The target is a DinB family protein from an Acidobacteriota bacterium.

Target sequence: MAHRLHLIDTFRFNDWANKRTLEAMRKMPDNKESVNLFSHLIRAQDKWMRRIENDPAETGIEWFDKPFKSEELVTRWEASLSEWLKFLSGLEDEDLNRQIRFAPAPDEPEGANELRDVVLQLNYHSILHRAQICLRLHDQGIEPPHVDYIYYVPEKQKTK

Starting minibinder: MSIDDMTADQLYDFVQANWSKFTPEELVQLALAEQDMNRAVARDDDEAFAAATDRMREVLKRMRARQ

Predicted starting complex, target first:
């Protein structure tokens, strides 16, 4: 069962890995697919946060909207991450059992997901898209960053 | 609401609200459609996007027909 501190650690790992991935993406001659994948993962995090907050701005965030500008990605990632870390730091472990409800369309029954599973999905979603971006880096002759979790372990001991 | 009337965002949310009801093979089909939707967005390819969303609709219709 995932605990609040574990989930916070996975977001810090994603920050470490995503920033390295963004730096490598700056070297790509053709970055359109990678920029879109990164934009999509940021939007997913933002949309889920608005949904958790019952914020009407949620409906203005579209899953498949136009990619952000490449130069905006670091700033947008940091803003999204900061909001999520603040949110998670304010929880107790039992809050992770909270059911997050949403209606997928008018007149459709609501879906429900545990907050724990939403947070895990965002972390695994980030890993999935990072792997897709790393493959595109390799295909363009750019060494992908070495961002397996085991390389993060020494880094987290330097910071908290 | 008819699946044919759902937007891409609504289809994606329908999957998230119902994924325990899909077979493993259907979940793979949904993942591939999502990948193609993302690729179409990156390429500004409206026709490819529409084709991928239609594939997602077909999976949703099969799941709903079993209900």
């Amino acid at each position: 069962m995932a605990h609040r501190l574990h989930l916070i650690d996975t977001f810090r790992f994603n920050d470490w890995a995503n920033k390295r991935t963004l730096e490598a993406m700056r070297k790509m001659p053709d970055n359109k697919e990678s920029v879109n994948l990164f934009s999509h993962l940021i939007r997913a995090q933002d949309k889920w946060m608005r949904r958790i907050e019952n914020d009407p701005a949620e409906t203005g965030i579209e899953w498949f909207d136009k990619p952000f500008k490449s130069e905006e990605l670091v700033t947008r990632w940091e803003a999204s991450l900061s909001e999520w870390l603040k949110f998670l730091s304010g929880l107790e472990d039992e809050d992770l059992n909270r059911q997050i409800r949403f209606a997928p369309a008018p007149d459709e029954p609501e879906g429900a997901n545990e907050l724990r599973d939403v947070v895990l999905q965002l972390n695994y979603h980030s890993i999935l898209h990072r792997a897709q971006i790393c493959l595109r880096l390799h295909d363009q002759g750019i060494e992908p960053p070495h961002v397996d979790y085991i390389y993060y372990v020494p880094e987290k001991q330097k910071t908290k | 609401m008819s699946i044919d009337d759902m937007t891409a965002d609504q289809l994606y949310d329908f999957v998230q609200a119902n994924w325990s009801k899909f077979t493993p093979e259907e979940l793979v089909q949904l993942a591939l459609a999502e990948q193609d939707m993302n690729r179409a967005v990156a390429r500004d390819d409206d026709e490819a996007f529409a084709a991928a969303t239609d594939r997602m609709r077909e999976v949703l219709k099969r799941m709903r027909a079993r209900q």

Every structure and outcome here comes from computational prediction, not from measurement.

What happens when the binder takes Asp9 to Glu, Phe14 to Tyr and Asn38 to Ile? The round is predicted to be neutral, so the starting design remains the parent. In the first helix, the longer Glu9 adds a hydrogen bond to the backbone of target Phe64 but stays near the like-charged Glu62, while Tyr14 keeps the old contacts with target Pro104 and Glu108. In the second helix, Ile38 lies against target His40 and Phe64, as Asn did.

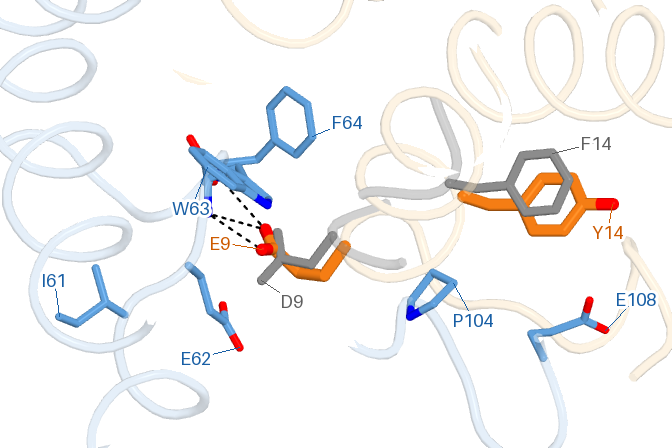
Asp9 to Glu and Phe14 to Tyr, with old side chains in gray, new ones in orange, and target residues including Glu62, Trp63, Phe64, Pro104 and Glu108 in blue. Dashes in these pictures mark polar contacts in a single prediction; the description keeps to bonds found in a majority of the models.

How does Asp9 to Glu fare alongside Arg39 to Glu? The prediction shows no real change, and neither is kept. Glu9 again reaches the target's Phe64 backbone. Replacing Arg39 removes a positive charge near target Arg136, but Glu39 finds no steady partner, and binder Arg43 loses its salt bridge to target Glu33.

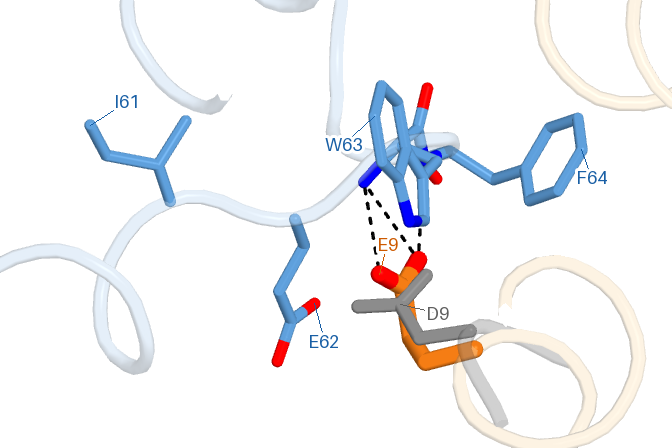
Asp9 to Glu beside target Glu62, Trp63 and Phe64.

What of Ala42 to Glu with Arg43 to Gln, neighbors in the second helix? This pair comes out behind in the prediction and is dropped. Ala42 sat against target Glu33 and Asn36. Glu42 keeps those contacts and hydrogen bonds to the Glu33 backbone, but brings acid next to acid, while Gln43 gives up the salt bridge to that same residue. Trading attraction for repulsion probably explains the loss.

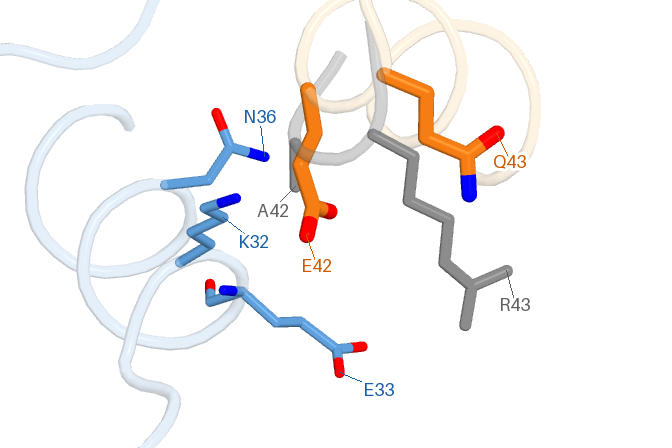
Ala42 to Glu and Arg43 to Gln near target Lys32, Glu33 and Asn36.

Where do Glu34 to Leu, Arg39 to Glu and Phe49 to His leave the design? They bring a predicted loss, and the parent stays. Glu39 now forms a salt bridge with target Arg136 and a hydrogen bond with Gln132. However, Leu34 and binder Asn38 both lose touch with target Phe64, and His49, in the third helix, offers that ring a more polar partner. Poorer cover of Phe64 may outweigh the new charge pair.

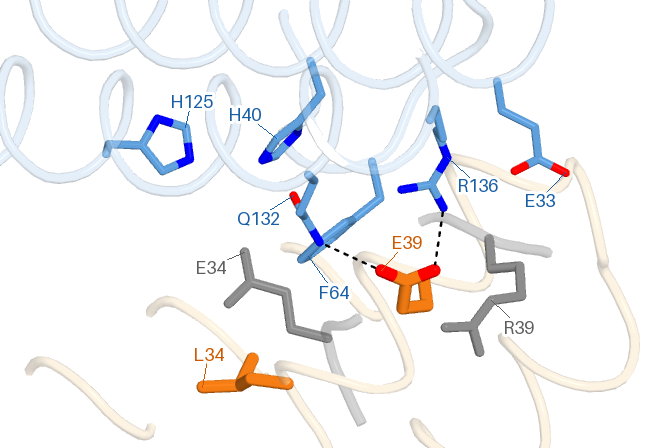
Arg39 to Glu and Glu34 to Leu, with target His40, Phe64, Gln132 and Arg136.

What follows from Met1 to Asn, Phe14 to Asn and Val41 to Leu? The combination is predicted to be deleterious and is set aside. Met1 rested on target Pro106 and hydrogen bonded to Glu108 through backbone, whereas Asn1 holds neither. Asn14 keeps target Pro104 but loses Glu108. Leu41 stays on target Phe64, exchanging Asn36 for Asp65. A looser hold on the target's proline-rich loop is a plausible cause, though no substitution is tested alone.

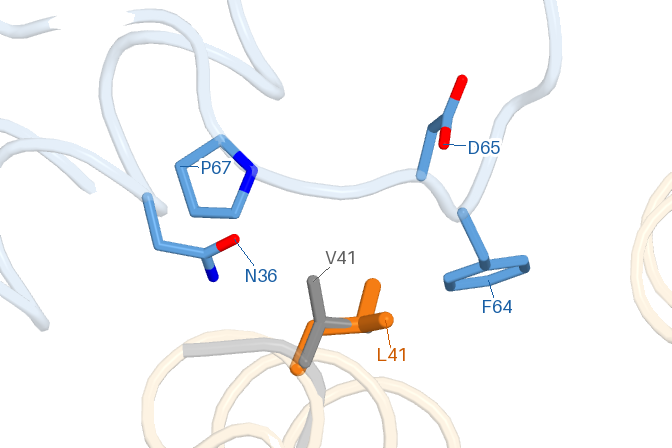
Val41 to Leu among target Asn36, Phe64, Asp65 and Pro67.

Does Asp9 to Glu with Glu34 to His make a difference? In the prediction it makes little, so the parent is unchanged. Glu9 repeats its extra hydrogen bond. His34 retains the contact with target Phe64 and adds packing and a hydrogen bond with His40, but binder Asn38 slips off Phe64 and binder Gln16 off target Phe102, perhaps offsetting those additions.

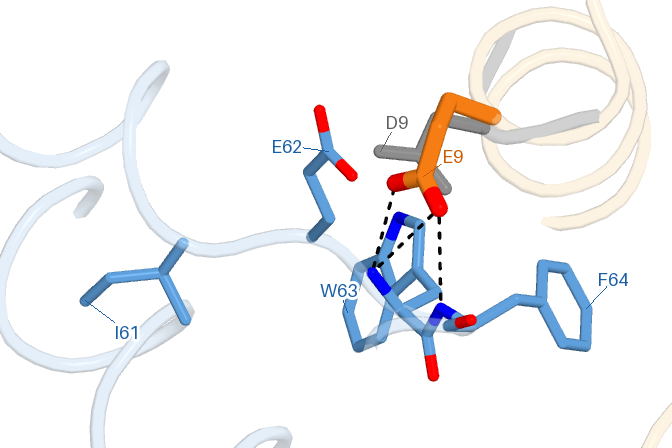
Asp9 to Glu next to target Ile61, Glu62, Trp63 and Phe64.

How about Trp19 to Arg together with Asn38 to Leu? This design comes out ahead in the prediction and becomes the parent. Neither Trp nor Arg at binder position 19 steadily touches the target. Leu38 keeps the backbone hydrogen bond to target Asn36 and the packing against His40 and Phe64. A nonpolar side chain may suit those rings, but Ile brought no gain in its round, and the contacts do not reveal which substitution matters.

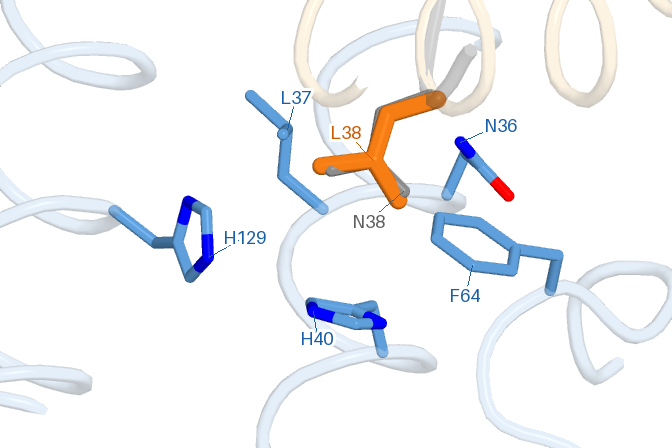
Asn38 to Leu, with target Asn36, His40, Phe64 and His129.

What do Met6 to Trp and Phe14 to Tyr do to this parent? Their predicted effect is neutral, and they are not carried forward. In the binder's opening loop, the broad Trp6 ring touches target Ala105 as well as Glu108, where Met reached only Glu108. Tyr14 rests on Glu108 as Phe did. Meanwhile, binder Met1 loses its backbone hydrogen bond to that residue.

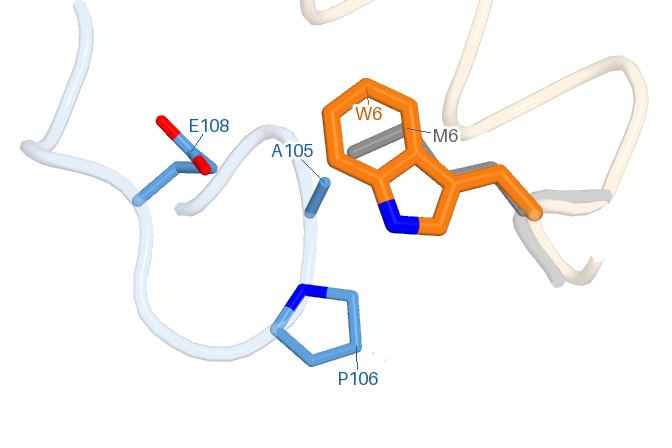
Met6 to Trp beside target Ala105, Pro106 and Glu108.

And Met6 to Trp in the company of Leu32 to Ala and Met37 to Ile? The design comes out level in the prediction, leaving the parent in place. Trp6 again gains target Ala105 while binder Met1 loses its hydrogen bond. Binder position 32 has no steady target contact either way. Ile37 preserves nonpolar packing on target Phe64, although binder Phe49 leaves that ring.

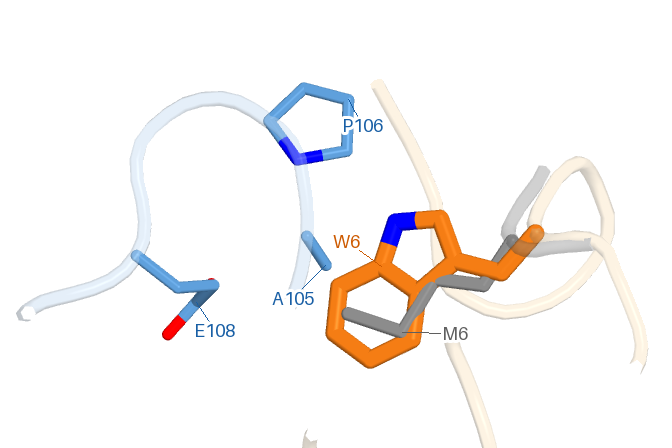
Met6 to Trp, shown with target Ala105, Pro106 and Glu108.

What comes of Phe14 to Ile, Leu38 to Arg and Phe49 to Lys? There is neither a predicted gain nor a loss, and the parent stands. Ile14 touches target Pro104 in addition to Glu108, so packing here needs no aromatic ring. Arg38 and Lys49 both give up target Phe64, but Arg38 hydrogen bonds to His40 and binder Ala8 moves against Phe64, which may compensate.

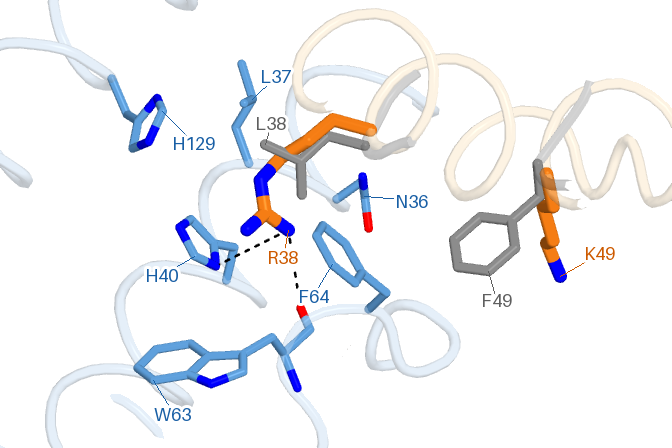
Leu38 to Arg and Phe49 to Lys around target Asn36, His40, Trp63 and Phe64.

How does the prediction respond to Asp13 to Glu, Met37 to Tyr and Arg43 to Tyr? It hardly moves, and none is retained. Glu13 preserves the salt bridge to target Arg51 and the hydrogen bond to Trp63, suggesting that either acid fits. Tyr37 takes over the packing on target Phe64. Tyr43 swaps the salt bridge with target Glu33 for packing against Lys32 and Glu33, so that charge pair appears replaceable.

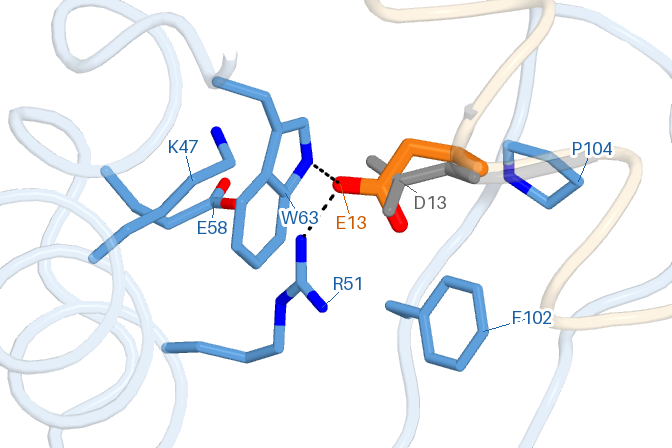
Asp13 to Glu, with target Arg51, Glu58, Trp63, Phe102 and Pro104.

What is the effect of Tyr12 to Lys plus Arg64 to His in the binder? These are predicted to be neutral, so the parent continues. Lys12 still lies against target Trp63 and Phe64, presumably using its long carbon chain in place of the ring. Near the binder's end, His64 loses the salt bridge to target Glu108 without an evident penalty.

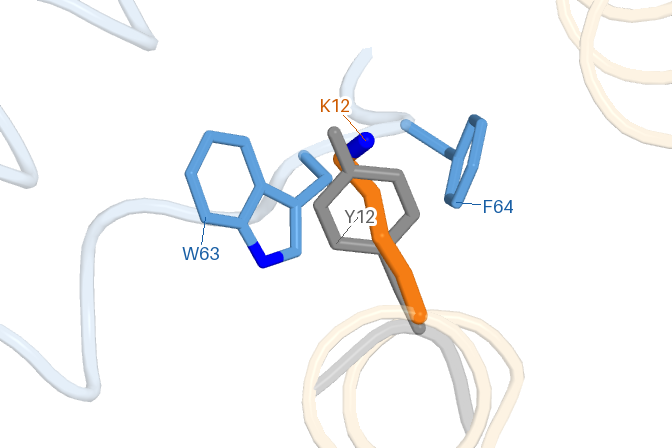
Tyr12 to Lys beside target Trp63 and Phe64.

Where do Met6 to Lys, Gln16 to Tyr and Phe49 to Ala lead? To a predicted tie with the parent, which is kept. Lys6 turns packing on target Glu108 into a salt bridge, and Tyr16 settles against target Phe102, which Gln only grazed. Against that, Ala49 no longer reaches target Phe64, and binder Met1 lets go of target Pro106 and Glu108. These effects may cancel.

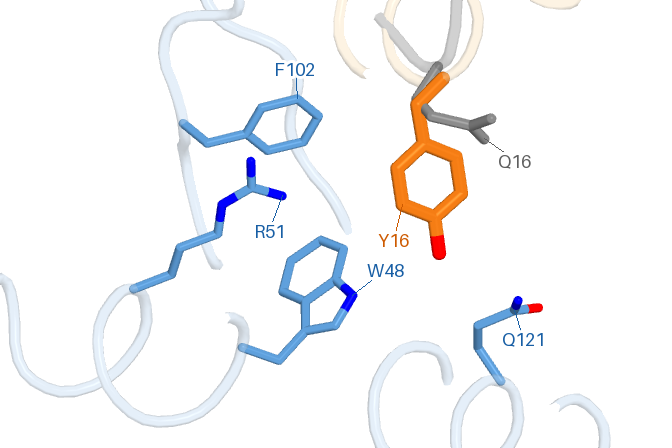
Gln16 to Tyr near target Trp48, Arg51, Phe102 and Gln121.

What happens with Phe14 to Tyr, Gln35 to Asp and Leu60 to Asn? The set is predicted to be beneficial, and all three enter the new parent. Tyr14 adds target Pro104 to its Glu108 contact. Asp35, like Gln, only brushes target Gln132, and binder position 60 has no steady target contact before or after. Elsewhere, binder Asp9 gains a hydrogen bond to the target's Phe64 backbone, Arg19 one to target Asn113, and Arg43 a salt bridge to target Asp30. Since Tyr14 appeared in neutral rounds, the gain may reflect a broader settling of the binder.

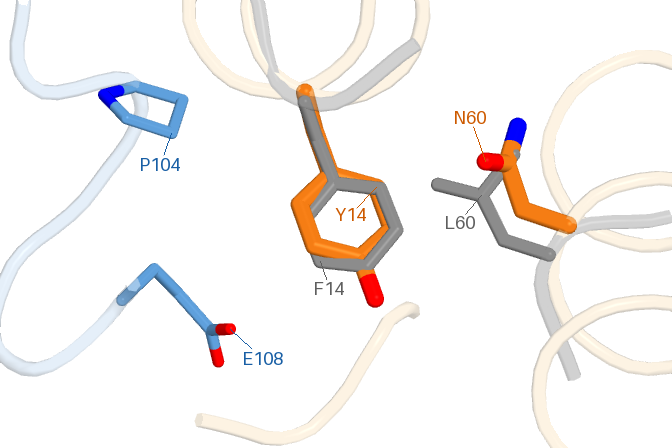
Phe14 to Tyr and Leu60 to Asn, with target Pro104 and Glu108.

How do the binder substitutions Leu38 to Phe and Arg64 to Leu compare? They prove neutral in the prediction and are left behind. Phe38 keeps the backbone hydrogen bond to target Asn36 and the packing on His40 and Phe64, so there seems to be room for a ring. Leu64 forfeits the salt bridge to target Glu108, which again looks dispensable.

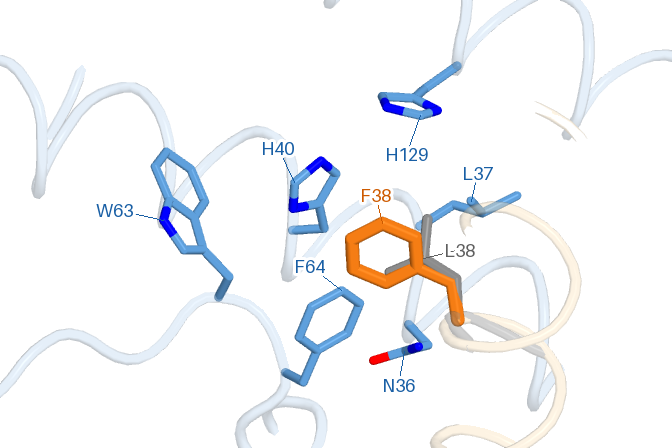
Leu38 to Phe among target Asn36, His40, Trp63 and Phe64.

What about Met6 to Leu with Asp9 to Glu? No appreciable change is predicted, and the parent holds. Leu6 only skims target Ala105, where Met lay against both Ala105 and Glu108. Glu9 adds no new contact, because Asp9 in this parent already hydrogen bonds to the backbone of target Trp63 and Phe64.

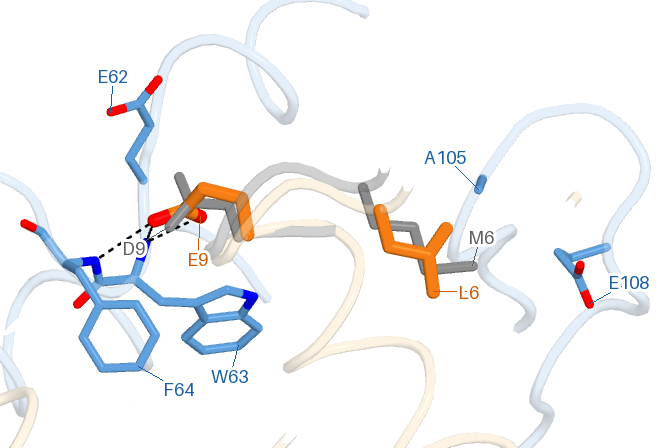
Asp9 to Glu and Met6 to Leu, with target Glu62, Trp63, Phe64, Ala105 and Glu108.

What results from Leu38 to Glu, Ala42 to Val and Phe49 to Asn? The predicted loss is large, and all three are discarded. Glu38 loses the backbone hydrogen bond to target Asn36 and makes only glancing contact with His40 and Phe64. The bulkier Val42 touches target Glu33 and Leu37 and hydrogen bonds to Asn36 through backbone, while Asn49 leaves target Phe64. Binder Met1, Met6 and Asp9 also shed contacts. Because Lys and Ala were tolerated at position 49, the acid at 38 or crowding at 42 seems the likelier cause.

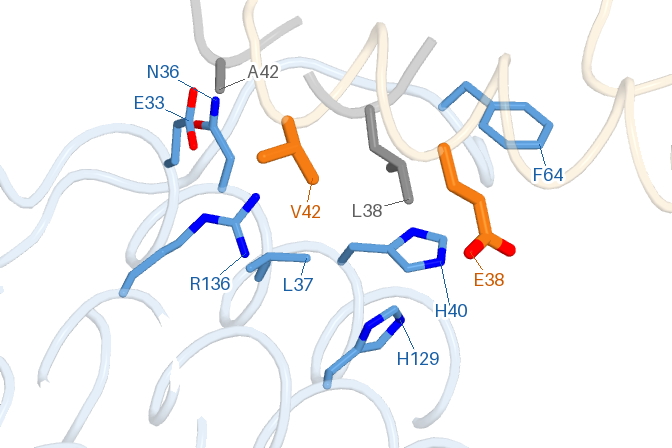
Leu38 to Glu and Ala42 to Val near target Glu33, Asn36, Leu37, His40 and Phe64.

The best design overall carries Phe14 to Tyr, Trp19 to Arg, Gln35 to Asp, Asn38 to Leu and Leu60 to Asn. It comes out far ahead of the starting design in the prediction, with a confidently modelled interface.

Final sequence: MSIDDMTADQLYDYVQANRSKFTPEELVQLALAEDDMLRAVARDDDEAFAAATDRMREVNKRMRARQ

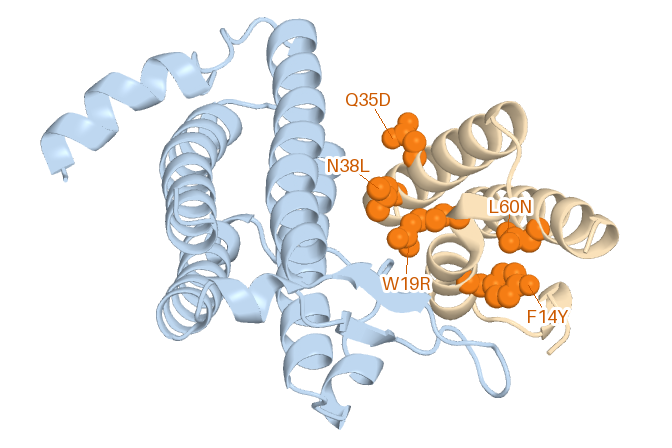
The whole final complex, with the target in pale blue, the binder in pale orange, and side chains that differ from the start as orange spheres.

The predictions favor a binder that surrounds the target's Trp63 and Phe64, using positions 9, 12, 37, 38, 41 and 49. Side chains with ample nonpolar surface suit 12, 37 and 38, with Leu, Phe and even Arg tolerated at 38, whereas the ring at 49 can be spared. Either Asp or Glu serves at 9, against the target backbone, and at 13, facing target Arg51 and Trp63. Along the target's Phe102 to Glu108 stretch, the favored design has Met at 1, Ala at 17 and a bulky residue at 14. Near target Asp30 and Glu33, it has a small Ala at 42 and Arg at 43, where Tyr is also accepted.

The substitutions to avoid, with the caution that each was seen only in combination, are an acid at 38, Glu or Val at 42, and Asn at 1 and 14. Predicted losses also accompany Leu at 34 or 41, Gln at 43, and His or Asn at 49. An added salt bridge or hydrogen bond does not reliably bring a predicted gain, especially when nearby packing is lost.